# Nanobody swaps against a bacterial DUF6922 protein

A tryptophan in a target loop is the landmark of this site on a bacterial DUF6922 domain-containing protein. Binding is judged here by computer prediction, and neither the structures nor the outcomes are measured.

Target sequence: MGNSEDKLKLNKQKVFRINWNFTEKVSIPGSFKDYLWEYKDFAPLEILIKRVLQYGNFEEIKEIFELYPDETFQIALKYPDIRRGVKFWIKKWKGSTI

Starting nanobody: EVQLVESGGGQVETGGSLRLSCQASGSTFIIYALAWFRQRPGKEREFVATIWMKDGSITYGSSVKGRFTISRDNAKSTVYLQMNSLKPEDTAVYYCYAKYSKKGSWGQGTQVTVSS

Folding the sequences together gives this model.
């Protein structure tokens, strides 16, 4: 198996333009409208989750995980710019629900 | 608090181009995003373009996509809006907006007028 850093670099190069996995539009919770002002009432799920994981505080990150646990887990692992502490908590929470 | 100063507005004919600038200052805050909004006569303020600083992701309002380009110069703490193929419907006051944490700051706005 290849080095995980090499796979991550290769994946970043292959998906230079972001390839969204969760493109369905969902209602934007009121607490998250400040992250999605280019959208009115609905936004693609992956963008919603990614922005909350990138910019949200602990309570907001917990909220988005509770709303979309599987999708949040996958998105947290997909992007290298998601903080290591956020990835740690998402992994911990995902493990304790299953 | 973050201060924002827009410049580059003016009058231009249909089909013309303008470049807006927004310079941010206020060193106590990390800026999460810079954006352009506009308010057309008699309309509510509407989203035009944004750049999110952590990953550099950019989105545009549907009415300007393909004609407007947002860019940044981190060394000058400046965001630009290149507006091409301007239409009379683009006439508006253009506002720069900065998001930092749970707060945001607006610039004073710069007028863009596109004549027929």
């Amino acid at each position: 198996m290849g080095n995980s850093e090499d796979k991550l670099k290769l994946n970043k190069q292959k998906v230079f333009r972001i390839n969204w996995n969760f493109t369905e539009k969902v209602s934007i919770p009121g607490s998250f409208k400040d992250y999605l002002w280019e959208y009115k009432d609905f936004a693609p799920l992956e963008i919603l989750i990614k922005r909350v994981l990138q910019y949200g505080n602990f309570e907001e990150i917990k909220e988005i995980f509770e709303l979309y646990p599987d999708e949040t887990f996958q998105i947290a692992l997909k992007y290298p710019d998601i903080r290591r502490g956020v990835k740690f908590w998402i992994k911990k929470w995902k493990g304790s629900t299953i | 608090e973050v201060q924002l100063v827009e410049s580059g507005g003016g009058q231009v004919e249909t089909g013309g181009s303008l470049r807006l600038s927004c310079q941010a200052s206020g060193s106590t805050f990390i800026i999460y995003a810079l954006a352009w909004f506009r308010q057309r006569p008699g309309k509510e303020r509407e989203f035009v373009a944004t750049i999110w600083m952590k990953d550099g992701s950019i989105t545009y309002g549907s009415s300007v996509k393909g004609r407007f380009t947002i860019s940044r110069d981190n060394a000058k703490s400046t965001v630009y809006l290149q507006m091409n193929s301007l239409k009379p419907e683009d006439t508006a006051v253009y506002y720069c907006y900065a998001k930092y944490s749970k707060k945001g700051s607006w610039g004073q706005g710069t007028q863009v007028t596109v004549s027929s």

Numbering is sequential along each chain. The tryptophan, target Trp37, is initially surrounded by the binder's Ala33, Ala35, Phe37, Phe47, Trp52, Tyr97 and Lys99. Each design is compared with the template, the best sequence so far.

## Gln32, Tyr53 and Ile54

With glutamine in place of Tyr32 in CDR1, and tyrosine in place of Met53 and isoleucine in place of Lys54 in CDR2, computed binding goes up sharply. Gln32 keeps the packing against target Tyr55 and adds a hydrogen bond to its backbone. Residue 53 only grazes that tyrosine, before and after. Ile54 preserves the packing and backbone hydrogen bond with target Tyr55 and also rests against target Gln54. It gives up lysine's hydrogen bond to the backbone of target Asp81, but removes a positive charge near target Arg83. The added bond and relieved repulsion may both contribute, and all three swaps enter the template.

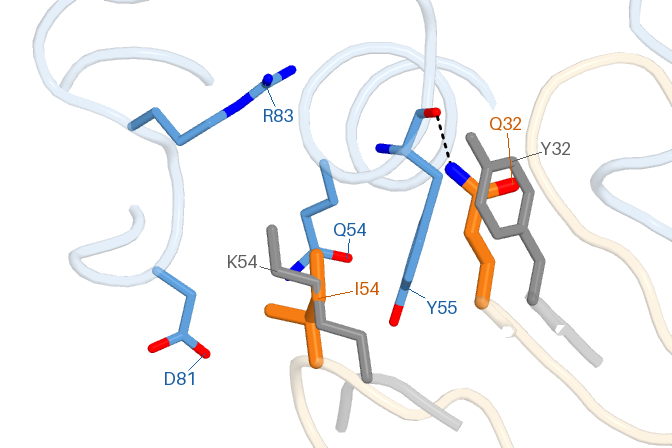
Isoleucine in place of Lys54 and glutamine in place of Tyr32 near target Gln54, Tyr55, Asp81 and Arg83, with old side chains gray, new ones orange and target residues blue. Only one of the repeated predictions is pictured each time, with dashes for its possible hydrogen bonds; a bond that most other predictions lack is treated as absent in the text.

## Asn33, Trp54 and Lys55

Asparagine in place of Ala33, tryptophan in place of Ile54 and lysine in place of Asp55 are together expected to hurt greatly. No reliable pose emerges, so only the old contacts offer clues. Ala33 lies against target Trp37, Ile54 fits against target Gln54 and Tyr55, and Asp55 forms a salt bridge with target Lys50. Crowding or charge reversal could be responsible, and the template stands.

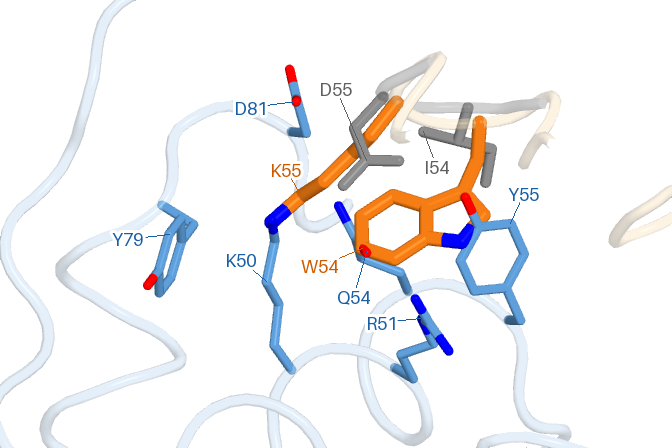
Tryptophan in place of Ile54 and lysine in place of Asp55, laid onto the template pose near target Lys50, Gln54 and Tyr55.

## Asp56 and Gly103

Predicted binding is essentially unchanged by aspartate in place of Gly56 in CDR2 and glycine in place of Lys103 in CDR3. Neither original residue holds a steady contact, nor does Gly103. Asp56 gains a salt bridge to target Lys12, perhaps too exposed to water to add much. Neither swap is kept.

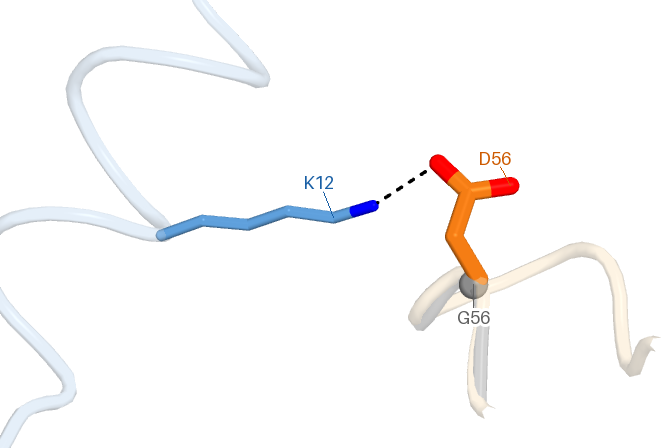
Aspartate in place of Gly56 near target Lys12, with the old binder laid onto the new pose.

## Asp35, Trp53 and Thr55

Computed binding goes down steeply with aspartate in place of Ala35, tryptophan in place of Tyr53 and threonine in place of Asp55. The complex cannot be placed with confidence. Aspartate may bury a charge where Ala35 meets target Trp37, and neutral threonine cannot reproduce the salt bridge to target Lys50. Tyr53 has little contact to lose. The swaps are dropped.

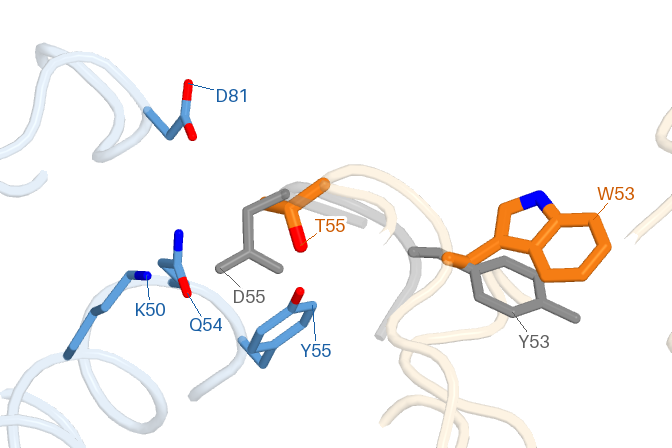
Threonine in place of Asp55 and tryptophan in place of Tyr53, laid onto the template pose near target Lys50, Gln54 and Tyr55.

## Gln52 and Ala59

Glutamine in place of Trp52 and alanine in place of Thr59, both in CDR2, leave predicted binding greatly reduced. The pose is uncertain. In the template, Trp52 spans target Tyr35, Trp37, Arg51 and Tyr55, a surface glutamine probably cannot cover. Alanine also lacks the hydroxyl through which Thr59 bonds to target Glu38. The template is retained.

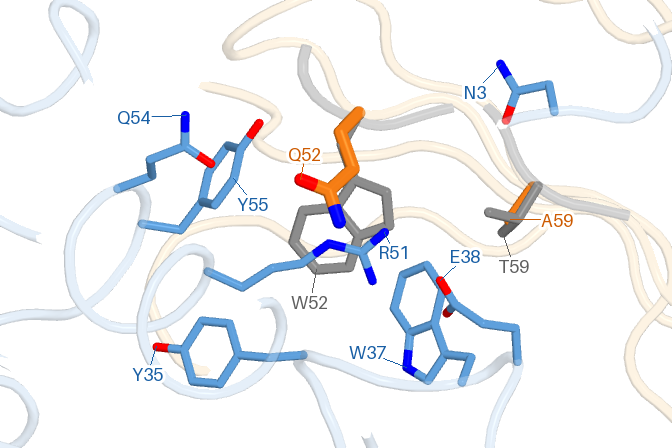
Glutamine in place of Trp52 and alanine in place of Thr59, laid onto the template pose near target Tyr35, Trp37, Glu38, Arg51 and Tyr55.

## Glu57

Glutamate in place of Ser57 in CDR2 is expected to help. Serine only brushes target Arg51, whereas the longer, acidic side chain forms salt bridges with both target Lys50 and Arg51. Because this swap comes alone, the gain belongs to it, most likely through charge pairing. Glu57 joins the template.

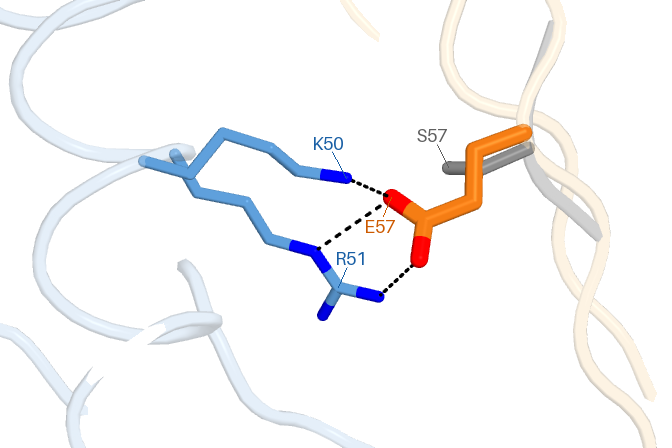
Glutamate in place of Ser57 beside target Lys50 and Arg51.

## Ser29 and Ser59

With serine in place of Phe29 in CDR1 and serine in place of Thr59, predicted binding is improved. Position 29 makes no lasting contact in either form. Ser59 keeps the hydrogen bond to target Glu38 and also packs against it, which threonine does not do in the current template. This small difference does not clearly explain the gain. Both swaps are carried forward.

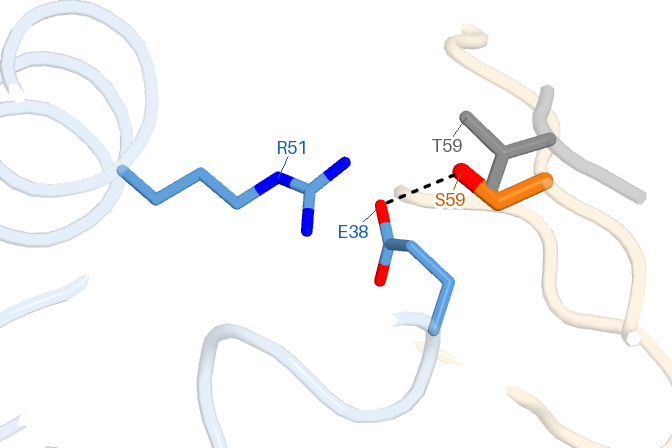
Serine in place of Thr59 near target Glu38 and Arg51.

## Ile35 and Tyr57

Isoleucine in place of Ala35 and tyrosine in place of Glu57 send computed binding far down. Ile35 still touches target Trp37, but Tyr57 trades both salt bridges for packing on target Arg51. The pose shifts, separating binder Thr50 from target Trp37 and Ile54 from target Asp81, and breaking the hydrogen bond from Asp55 to target Gln54. Lost charge and added bulk are both plausible causes. Neither swap is adopted.

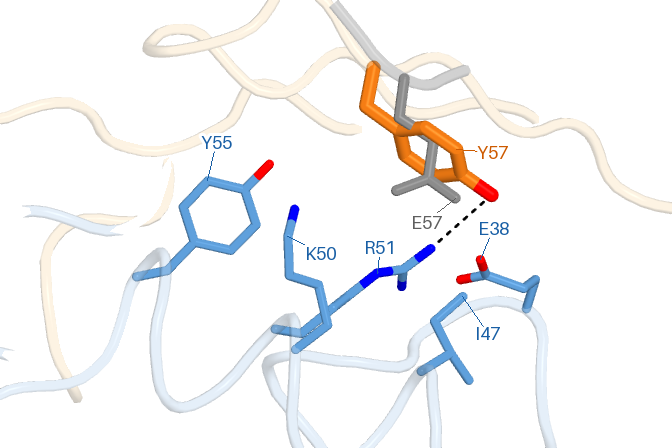
Tyrosine in place of Glu57 near target Lys50 and Arg51.

## Tyr52 and Gly55

Predicted binding is much reduced with tyrosine in place of Trp52 and glycine in place of Asp55. Tyr52 packs on target Arg51 and Tyr55 and hydrogen bonds to target Glu38 and Arg51, but no longer covers target Tyr35 or Trp37. Glycine removes a negative charge near target Asp81, along with the salt bridge to target Lys50 and the hydrogen bond to target Gln54. The new bonds apparently cannot repay these losses, and the template stays.

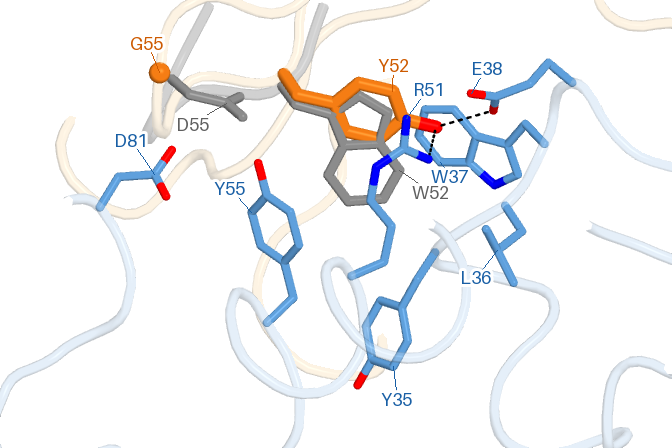
Tyrosine in place of Trp52 and glycine in place of Asp55 near target Tyr35, Trp37, Glu38, Arg51, Tyr55 and Asp81.

## Asp97 and Tyr101

In CDR3, aspartate in place of Tyr97 and tyrosine in place of Ser101 are expected to hurt considerably. Asp97 still touches target Trp37, but offers it a small charged group instead of an aromatic ring, probably a poorer match. Binder Thr50 gains a hydrogen bond to that tryptophan, while Phe47 loses its packing there and Ser59 its packing on target Glu38. Tyr101 loses serine's faint contact with target Asn57. The design is set aside.

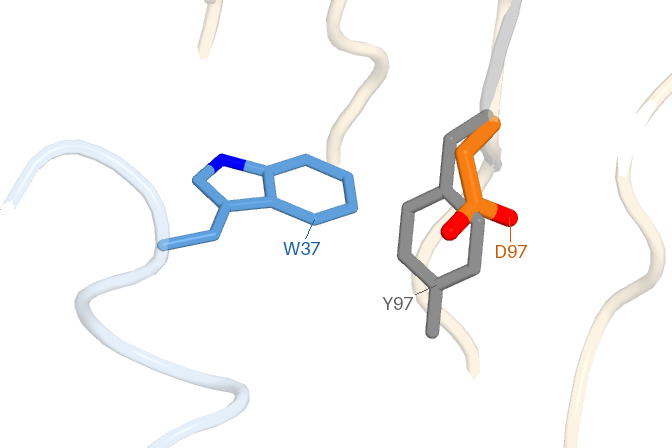
Aspartate in place of Tyr97 beside target Trp37, with the old binder laid onto the new pose.

## Ala52, Asp59 and Trp99

Alanine in place of Trp52, aspartate in place of Ser59 and tryptophan in place of Lys99 bring computed binding down heavily. No dependable pose results. Alanine removes the broad ring, aspartate would face the like charge of target Glu38, and tryptophan may not fit where CDR3's Lys99 lies along target Asp34, Tyr35 and Trp37. Any of these could matter, and none is kept.

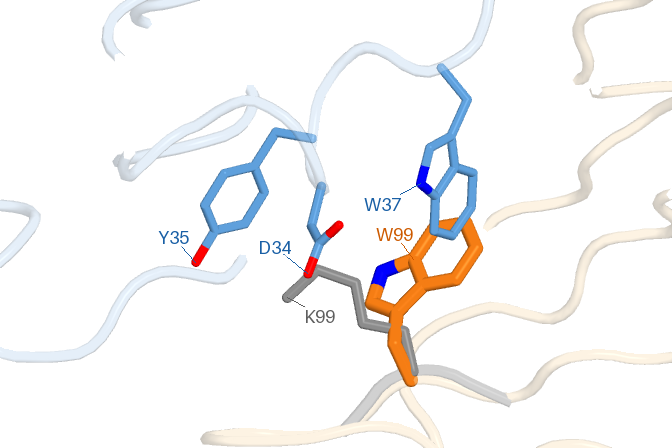
Tryptophan in place of Lys99, laid onto the template pose near target Asp34, Tyr35 and Trp37.

## Ile52, Asp57 and Met99

With isoleucine in place of Trp52, aspartate in place of Glu57 and methionine in place of Lys99, predicted binding is severely reduced. The arrangement of the complex is unresolved. Isoleucine is hydrophobic but lacks tryptophan's flat face, aspartate may be too short to pair with both target Lys50 and Arg51, and methionine removes a positive charge near target Asp34. The template remains.

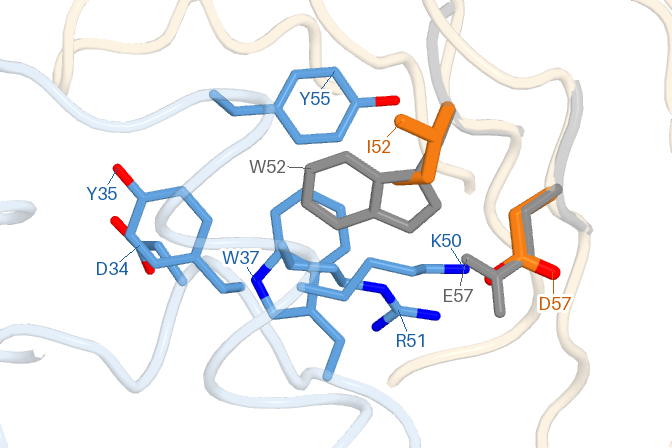
Isoleucine in place of Trp52 and aspartate in place of Glu57, laid onto the template pose near target Tyr35, Trp37, Lys50, Arg51 and Tyr55.

## Ile35, Val54 and Gly59

Computed binding goes down with isoleucine in place of Ala35, valine in place of Ile54 and glycine in place of Ser59. Ile35 keeps contact with target Trp37, though binder Thr50 again loses it. Val54 retains the contacts with target Tyr55 and Asp81 but not Gln54, and Gly59 loses the hydrogen bond to target Glu38. New salt bridges from Lys99 and Lys102 to target Asp34 seem insufficient compensation. The swaps are discarded.

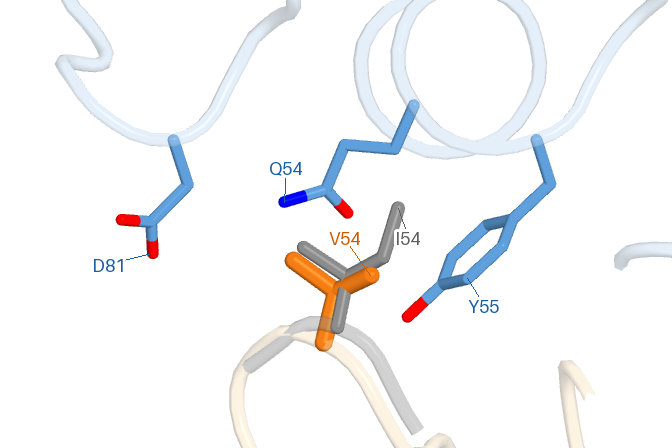
Valine in place of Ile54 near target Gln54, Tyr55 and Asp81.

## Thr52 and Glu97

Threonine in place of Trp52 and glutamate in place of Tyr97 are expected to hurt badly. Of the tryptophan's four target partners, Thr52 keeps only Trp37, and Glu97 finds no steady partner. The binder shifts, and its Ala35 and Phe37 leave target Trp37, although Thr50 gains a hydrogen bond there. Removing two rings probably dismantles the pocket around that residue. The template is unaltered.

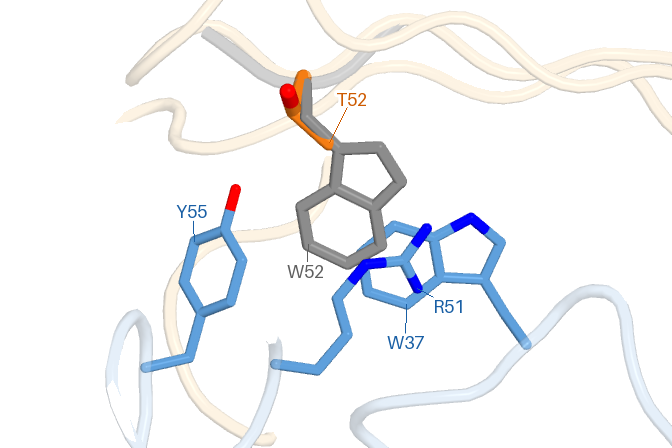
Threonine in place of Trp52 near target Trp37, Arg51 and Tyr55, with the old binder laid onto the new pose.

## Phe32

Phenylalanine in place of Gln32 leaves predicted binding reduced. The ring packs on target Tyr55 but cannot hydrogen bond to its backbone, a bond the starting tyrosine also lacks. Although Lys99 gains a salt bridge to target Asp34, this lone swap suggests that glutamine's amide is worth more here than an aromatic surface. Gln32 stays.

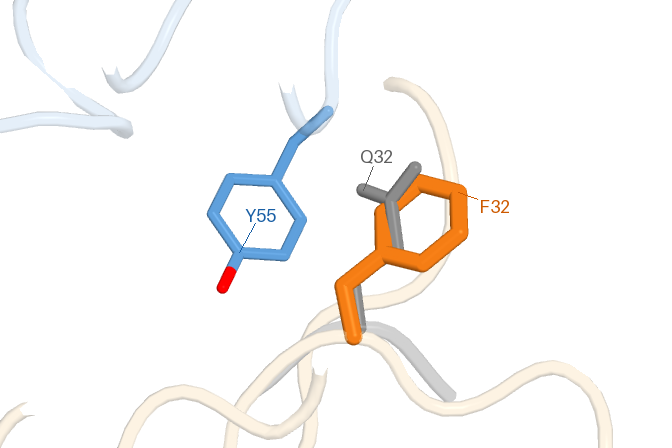
Phenylalanine in place of Gln32 beside target Tyr55.

## Ala58

Alanine in place of Ile58 in CDR2 leaves predicted binding about unchanged. Neither side chain steadily touches the target, and the salt bridge that appears between Lys99 and target Asp34 brings no evident benefit. Ile58 is retained.

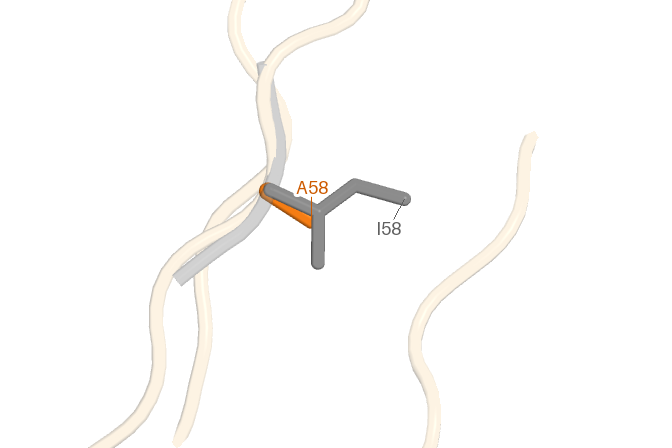
Alanine in place of Ile58, with no target residue close enough to draw.

## The resulting design

The best design carries Ser29, Gln32, Tyr53, Ile54, Glu57 and Ser59. Its predicted binding is greatly improved over the start, and its interface is modelled with confidence.

Final nanobody: EVQLVESGGGQVETGGSLRLSCQASGSTSIIQALAWFRQRPGKEREFVATIWYIDGEISYGSSVKGRFTISRDNAKSTVYLQMNSLKPEDTAVYYCYAKYSKKGSWGQGTQVTVSS

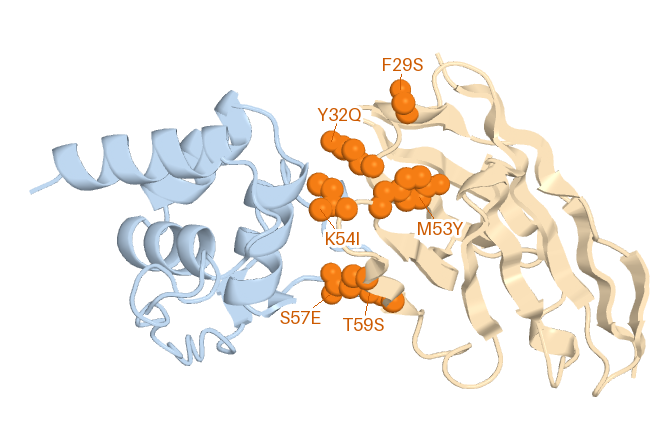
The whole final complex, with the target pale blue, the binder pale orange and side chains that differ from the start as orange spheres.

## What this target asks of a binder

The predictions favor a largely nonpolar pocket for target Trp37, built from binder Ala33, Ala35, Phe37, Phe47, Thr50, Trp52, Tyr97 and the side chain of Lys99. Every design replacing Trp52 or Tyr97 fares far worse, although always with other swaps present.

Around this pocket, they favor glutamine at binder position 32 and isoleucine at 54 against target Tyr55, the acids Asp55 and Glu57 facing target Lys50 and Arg51, and a small hydroxyl side chain at 59 for target Glu38. Single swaps directly support Gln32 and Glu57, while the other preferences are inferred from combinations.

They argue against shrinking Trp52, placing acids or extra bulk against target Trp37, and removing the negative charges near target Lys50. Additional salt bridges to target Lys12 or Asp34 show no clear predicted benefit.